An arginine in the C-terminal loop of the DUF4258 domain-containing protein from Acidiferrobacter sp. SPIII_3 put a positive charge at one end of the site covered by this antibody Fv. All structures and outcomes here were computed, and none had experimental support.

Target sequence: MDCSEVKFSGHAVQRMFERDIPKAAIMAIINNGEIIQHYPSGVSVLILGFAGNRPLHVVVARLPEGGTCLVVTTYVPDPQIWSDDYRSRRTP

Starting Fv: VH: EVQLVESGGGLVKPGGSLRLSCAASGYTFDDSELHWVRQAPGKGLEWIGYIFILIDYTHYNEKFKTRFTISVDKAKNSAYLQMNSLRAEDTAVYYCTRREFGKLEFTYWGQGTLVTVSS VL: DIQMTQSPSSLSASVGDRVTITCRASEDIERLLAWYQQKPGKVPKLLIYDAARLQTGVPSRFSGTGSGTDYTLTISSLQPEDVATYFCQQSKKAPETFGQGTKLEIK

Folding the sequences together gives this model.
Amino acid sequence: MDCSEVKFSGHAVQRMFERDIPKAAIMAIINNGEIIQHYPSGVSVLILGFAGNRPLHVVVARLPEGGTCLVVTTYVPDPQIWSDDYRSRRTP
Amino acid sequence: EVQLVESGGGLVKPGGSLRLSCAASGYTFDDSELHWVRQAPGKGLEWIGYIFILIDYTHYNEKFKTRFTISVDKAKNSAYLQMNSLRAEDTAVYYCTRREFGKLEFTYWGQGTLVTVSS
Amino acid sequence: DIQMTQSPSSLSASVGDRVTITCRASEDIERLLAWYQQKPGKVPKLLIYDAARLQTGVPSRFSGTGSGTDYTLTISSLQPEDVATYFCQQSKKAPETFGQGTKLEIK
Repeated sequence: MDCSEVKFSGHAVQRMFERDIPKAAIMAIINNGEIIQHYPSGVSVLILGFAGNRPLHVVVARLPEGGTCLVVTTYVPDPQIWSDDYRSRRTP
Repeated sequence: EVQLVESGGGLVKPGGSLRLSCAASGYTFDDSELHWVRQAPGKGLEWIGYIFILIDYTHYNEKFKTRFTISVDKAKNSAYLQMNSLRAEDTAVYYCTRREFGKLEFTYWGQGTLVTVSS
Repeated sequence: DIQMTQSPSSLSASVGDRVTITCRASEDIERLLAWYQQKPGKVPKLLIYDAARLQTGVPSRFSGTGSGTDYTLTISSLQPEDVATYFCQQSKKAPETFGQGTKLEIK
């Protein structure tokens, strides 16, 4: 995802702290991760990436002025919900 | 704990205007999406649009885009639906609903407020 | 816009019956589908999200399945309190759209 500037919501900072996710990992995932879902409004996406062997999902919104991205939230994908490659929701 | 309360509904003549309010409590208002959905009596649900509060971004169902406007007052933890040029077919119960970040389902609904557009 | 078509529009069944309600999308919605229950005079309540995930507090007799354009809500053993109208909803693309509803009654 091509962002000229990256900002972090208070919600995202809280989740990063709770889940021991460093800012550098989020930045690497924004730059090098795979977009696996576009949310309905078209302003935000779900990005898959890795910190070492740890899979991470990052929700990023593009601000209306373009170029600036906001990290909305982040989490470790639950293996009961997500496929083995973390790209798709499992069929239960 | 999460509570959404709609108000401002009532009887209005065709061509008139009305502003609905949605007062939110029990969560951090800025950390979510707030959507408006309506239901005509005895009918299904129709999505009107939403506001992504953190970035002040609105998106509307094209059907309503020219007549309806969504806004927020962060100091009051409230969202608004401004409705102009009202028609009889706009008669409905209007709901506000909260969607959490990263989710796609509507979990938290207000009780709704009735708008009746009649001569 | 993605159109959501539910079938049937209404049905009656007996307590203990297995009930199925279907929802068809006009294009692939990639399992981004929720089911809602609306009891008479009440607000909608989320039952199922991501096509098949049961919302917390919803009885296990409710289940969802499907992929692509075709989705099903199942009630394995109908109870009297299940009298309601049921709606599906897609969240693949704005405007987010709901099926027209299925009214379920007890015989």

H: and L: mark the antibody's heavy and light chains, each numbered sequentially, and unprefixed residues belong to the target. At the start, that arginine, R89, formed a salt bridge with L:D50. The heavy chain covered the helical H11 and a hydrophobic patch around L70 and V72, while both chains met the loop carrying P40 and S41. Each variant was compared with the parent sequence, meaning the best design up to that point.

Where H:F101L and L:R31L were made, predicted affinity climbed. In CDR-H3, the smaller leucine kept the phenylalanine's packing on H11 and V72 but gave up T73, and neighbouring H:G102 gained a backbone hydrogen bond to Y39. In CDR-L1, position 31 shifted its contact from T91 to R89, and removing its positive charge may have eased repulsion. Although L:R53 lost its hydrogen bond to the Q80 backbone and its contact with P92, both substitutions were carried forward.

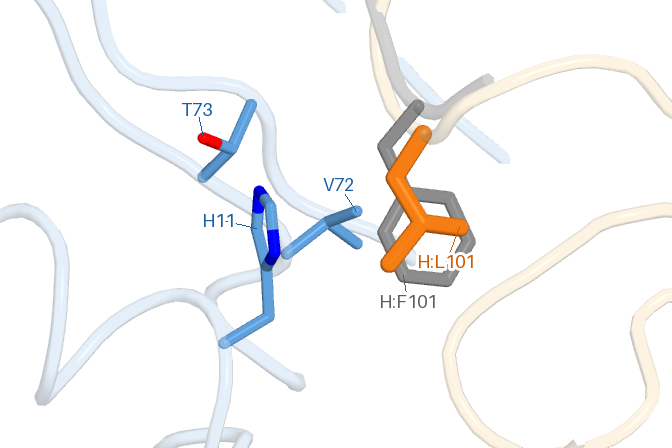
H:F101L beside H11, V72 and T73, with the old side chain in gray, the new one in orange and target residues in blue. In every panel, a dashed line is a polar contact in that particular model; a bond that most other predictions lack is treated as absent in the text.

When H:Y57N and L:D50A were introduced into the parent sequence, predicted binding declined sharply. The CDR-H2 tyrosine had rested on V43, and the CDR-L2 aspartate had paired with R89. Asparagine offered less hydrophobic surface and alanine no charge, so either could have been costly. The variant could not be placed reliably on the target and was dropped.

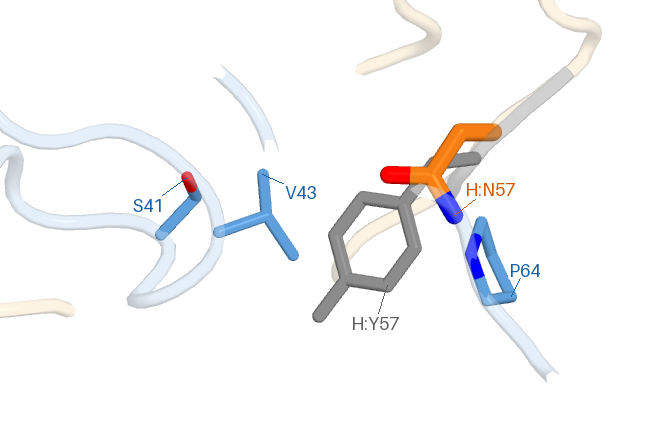
H:Y57N with S41, V43 and P64, overlaid on the parent's pose.

H:D31N with H:K103Y was a probable impairment, and a large one. H:D31 in CDR-H1 had lain against H11, whereas H:K103 in CDR-H3 had only grazed Y39. One substitution removed a negative charge and the other swapped a flexible cation for a bulky ring, but without a dependable model of the complex, the cause stayed unclear. The parent was kept.

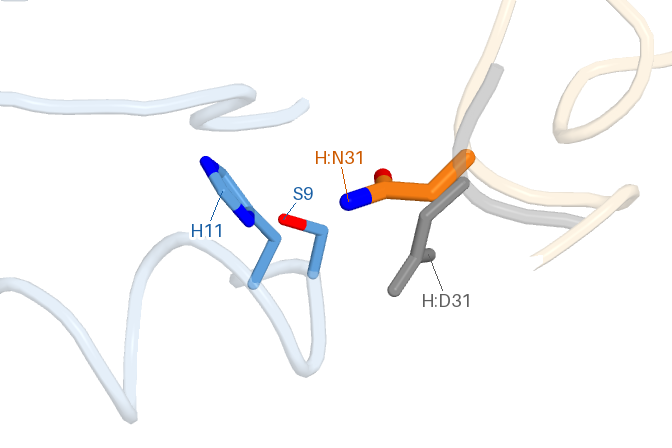
H:D31N near S9 and H11.

For the H:S32A, H:I53L and H:E105P variant, predicted affinity fell steeply, and the set was discarded. These positions, in CDR-H1, CDR-H2 and CDR-H3 respectively, had made no consistent contact with the target, so contacts did not explain the result. Proline restricts the backbone and might have distorted CDR-H3, though no trustworthy pose emerged to test this.

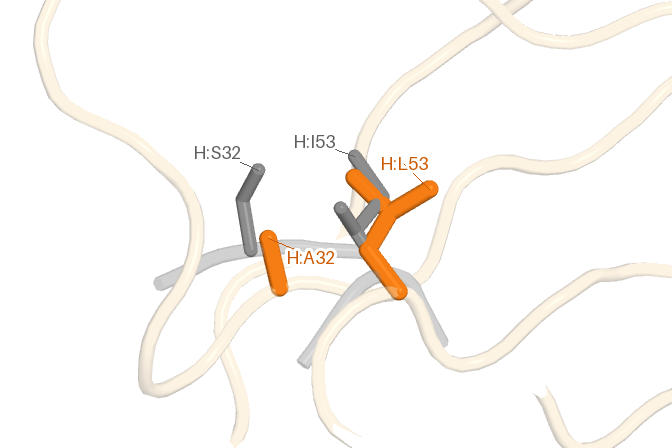
H:S32A and H:I53L, with no target residue close enough to draw.

Incorporating H:L54W, L:S91Y and L:K92I was predicted to reduce affinity greatly. The CDR-H2 tryptophan kept the leucine's contacts with S9 and L70 and added F8, while H:Y57 reached P64. In CDR-L3, both new residues still only brushed the P40 loop region. However, the H:G102 hydrogen bond to Y39 and the packing of L:A94 on P40 disappeared. The extra bulk may have unseated the Fv from this stretch, and the parent stayed.

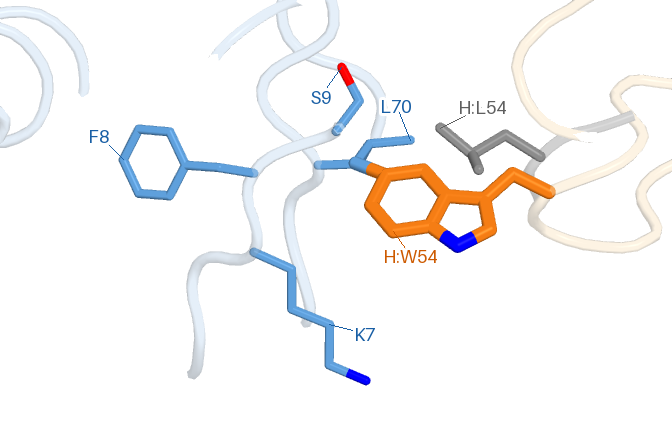
H:L54W among K7, F8, S9 and L70.

The H:G102V and L:E96Y mutant looked like a long step backward in the predictions. The glycine had hydrogen-bonded to Y39 through its backbone, and L:E96 in CDR-L3 had leaned on P40. A branched valine could have crowded that close approach, or tyrosine could have been too large beside P40. No credible bound arrangement was found, and neither substitution was kept.

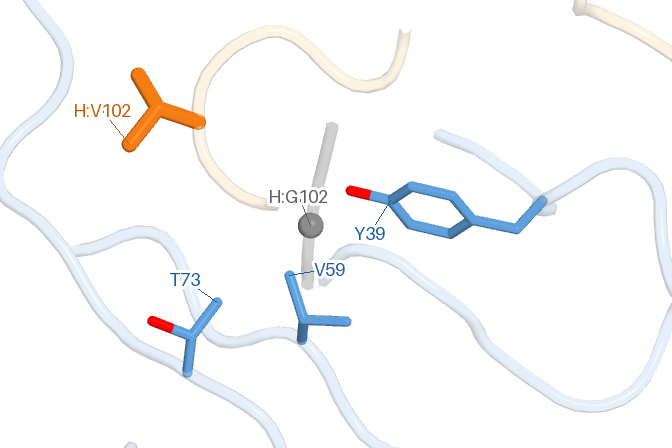
H:G102V with Y39, V59 and T73, overlaid on the parent's pose.

Where H:L54F and L:L31Y were made, modelled affinity dropped a long way. Phenylalanine retained L70 but lost S9. Tyrosine packed on T91 and hydrogen-bonded to it, but abandoned the leucine's contact with R89, so the new bond apparently did not make up for what was lost. Both leucines remained in the parent.

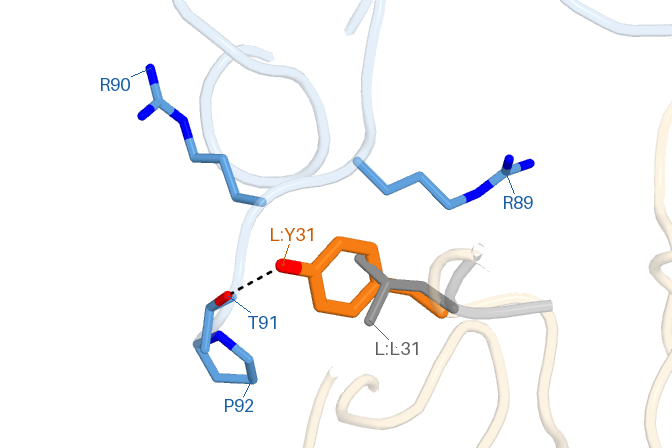
L:L31Y alongside R89, R90, T91 and P92.

When L:E30D, L:R53F and L:Q55H were introduced, predicted binding improved. The CDR-L1 aspartate just reached R89, where the glutamate had made no lasting contact. In CDR-L2, phenylalanine kept the arginine's contact with I81 and added Q80, while position 55 stayed clear of the target. An aromatic ring plausibly suited I81, and losing another positive charge may have helped near R89. All three entered the parent sequence, with their separate contributions unknown.

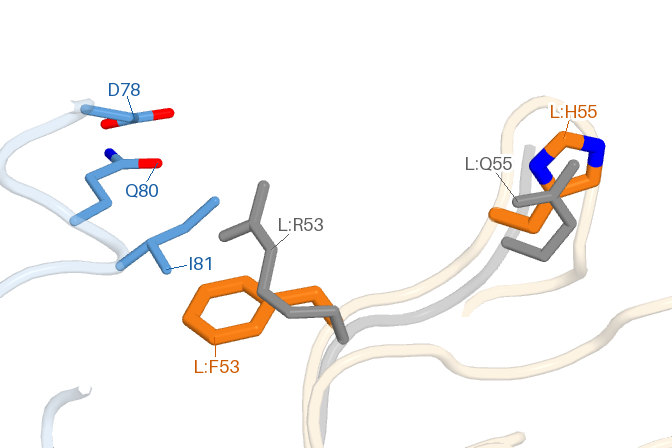
L:R53F and L:Q55H with D78, Q80 and I81.

H:I53L with L:L32D was a probable improvement. The CDR-L1 leucine had merely packed against R89, whereas aspartate formed a salt bridge with it, and L:D30 and L:L31 gained backbone hydrogen bonds to the same arginine. H:L53 still made no consistent contact, although adjacent H:L54 picked up V72, and L:F53 lost Q80. The denser polar network around R89 seemed the likeliest explanation, but neither substitution was tested alone. Both were carried forward.

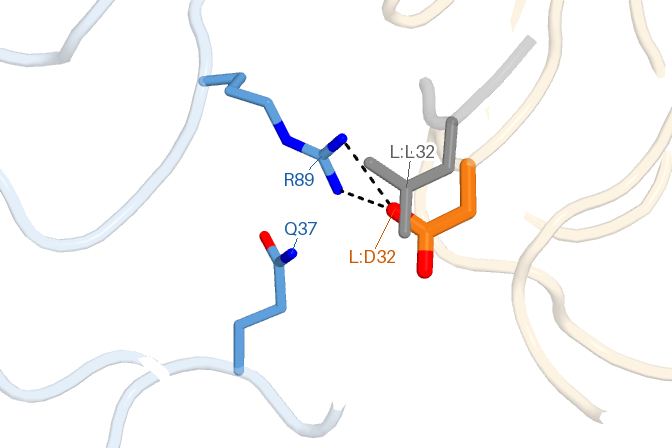
L:L32D beside Q37 and R89.

For the H:L101W, L:D32E and L:D50E variant, predicted affinity declined heavily. H:L101 had fitted against H11 and V72, and both aspartates had been salt-bridged to R89. Glutamate preserved the charge but added a carbon, which may have misplaced the carboxylates, and tryptophan may have overfilled the leucine's space. The complex was too uncertain to distinguish these possibilities, and the parent stood.

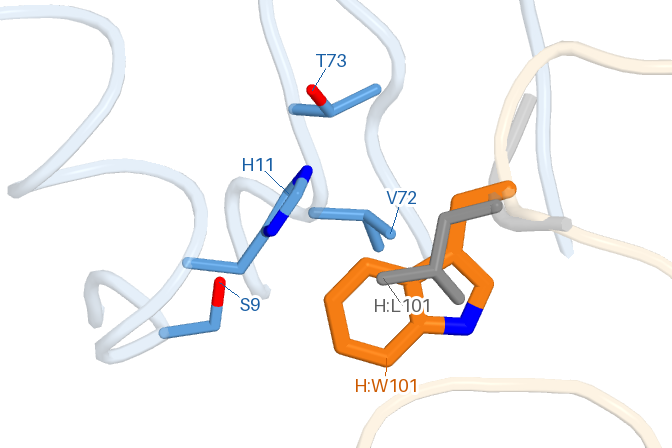
H:L101W among S9, H11, V72 and T73.

Incorporating H:Y50H, H:L104G and L:S91G was expected to weaken binding severely. H:Y50 in CDR-H2 had packed on S41 and hydrogen-bonded to it, H:L104 in CDR-H3 had covered Y39 and P40, and L:S91 had skimmed P40. Every replacement was smaller, which probably stripped support from this part of the target. The variant found no reliable placement and was set aside.

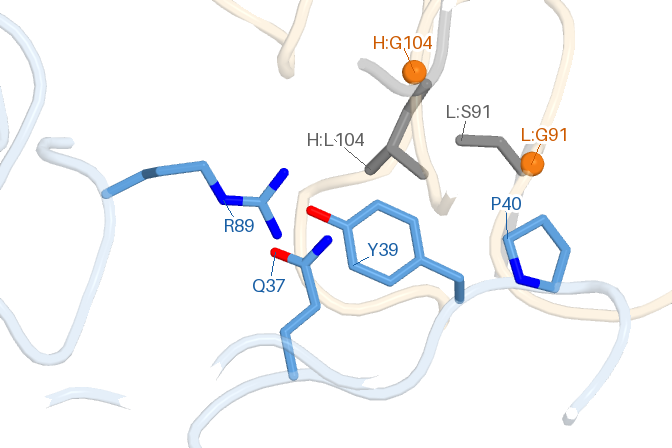
H:L104G and L:S91G with Q37, Y39, P40 and R89, overlaid on the parent's pose.

The H:D31V and L:A52I mutant was modelled as a major step backward. Valine removed the carboxylate next to H11, and isoleucine added branched bulk where the CDR-L2 alanine had sat against P92. Either could have spoiled the fit, but the new contacts could not be modelled with confidence. Neither was adopted.

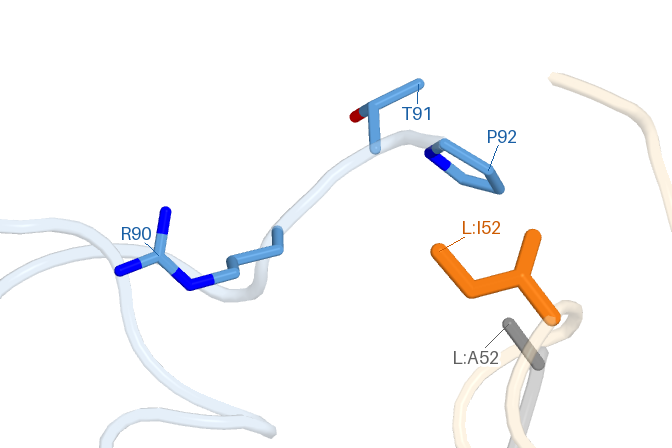
L:A52I near R90, T91 and P92.

Where H:G102V, L:K92F and L:K93W were made, computed affinity fell sharply, leaving the parent unchanged. Both CDR-L3 lysines had lightly touched P40, and L:K92 also H38, so large rings there may have crowded the loop. As with the earlier H:G102V variant, no convincing pose emerged. That repetition cast suspicion on replacing the glycine bonded to Y39, without isolating it.

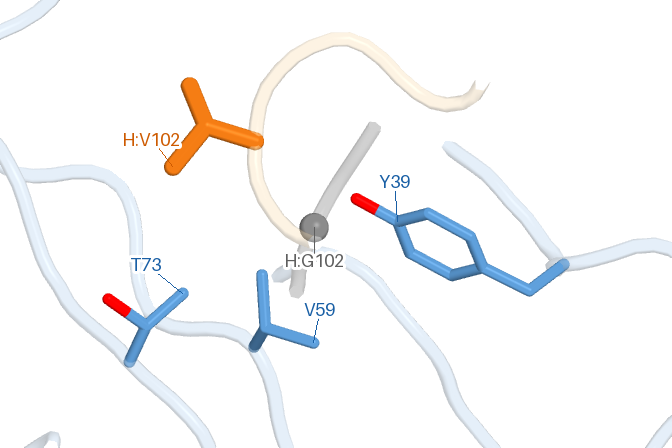
H:G102V with Y39, V59 and T73, superimposed on the parent's pose.

When H:D31E and L:A52E were introduced, predicted binding declined markedly. H:E31 exchanged packing on H11 for a hydrogen bond to its backbone, and L:E52 still touched P92. Meanwhile, L:L31 lost both its backbone hydrogen bond to R89 and its contact with T91. The longer side chains may have shifted the light chain's hold on the target's tail, and both were rejected.

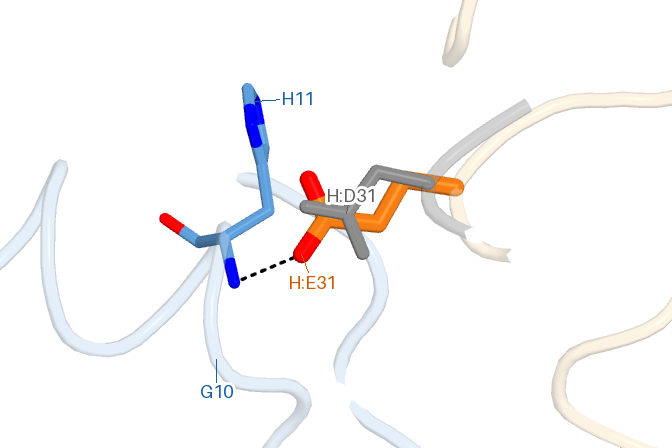
H:D31E beside G10 and H11.

H:D31Q with H:Y57F was a probable impairment, though a milder one. Glutamine still packed on H11 and phenylalanine on V43, so the local contacts did not account for the decline. The distant backbone hydrogen bond from L:L31 to R89 was lost again, hinting that it was sensitive to how the whole Fv sat. The parent was retained.

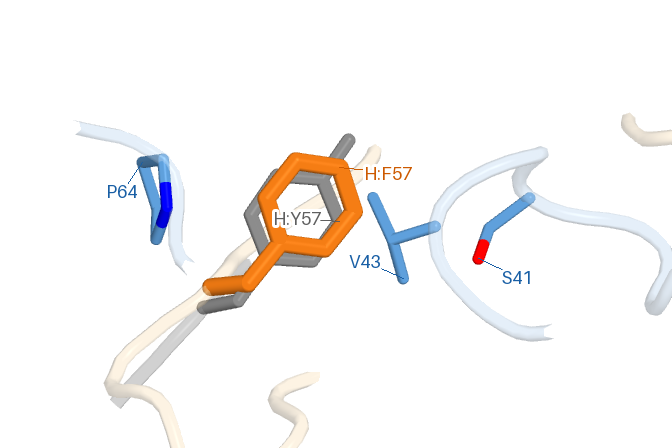
H:Y57F with S41, V43 and P64.

The best design overall carried H:I53L, H:F101L, L:E30D, L:R31L, L:L32D, L:R53F and L:Q55H. It was predicted to bind far better than the start, with a confidently modelled interface.

Final Fv: VH: EVQLVESGGGLVKPGGSLRLSCAASGYTFDDSELHWVRQAPGKGLEWIGYIFLLIDYTHYNEKFKTRFTISVDKAKNSAYLQMNSLRAEDTAVYYCTRRELGKLEFTYWGQGTLVTVSS VL: DIQMTQSPSSLSASVGDRVTITCRASEDIDLDLAWYQQKPGKVPKLLIYDAAFLHTGVPSRFSGTGSGTDYTLTISSLQPEDVATYFCQQSKKAPETFGQGTKLEIK

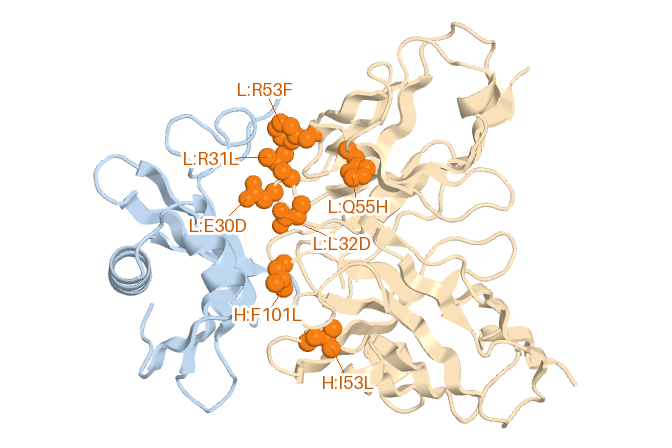
The whole final complex, with the target in pale blue, the binder in pale orange and side chains that differ from the start as orange spheres.

The predictions favored a binder that surrounded R89 with short acidic side chains at L:32 and L:50, backed by backbone hydrogen bonds from L:D30 and L:L31. Nearby, they favored uncharged residues over arginine: leucine at L:31 and phenylalanine at L:53 against I81, with a small alanine at L:52 against P92. The V72 surface suited leucines at H:54 and H:101, flanked by aromatics at H:52 and H:57 on V43 and aspartate at H:31 on H11. The Y39 to S41 stretch was held by glycine at H:102, leucine at H:104, a hydrogen-bonding tyrosine at H:50, and L:A94 and L:E96 against P40.

Because substitutions always came in groups, the warnings applied to combinations. The predictions disfavored variants that put large rings at H:54 or in CDR-L3, tryptophan at H:101 or valine at H:102, as well as those that replaced H:D31, enlarged L:A52, removed the H:L104 side chain, or lengthened or neutralized the acids paired with R89.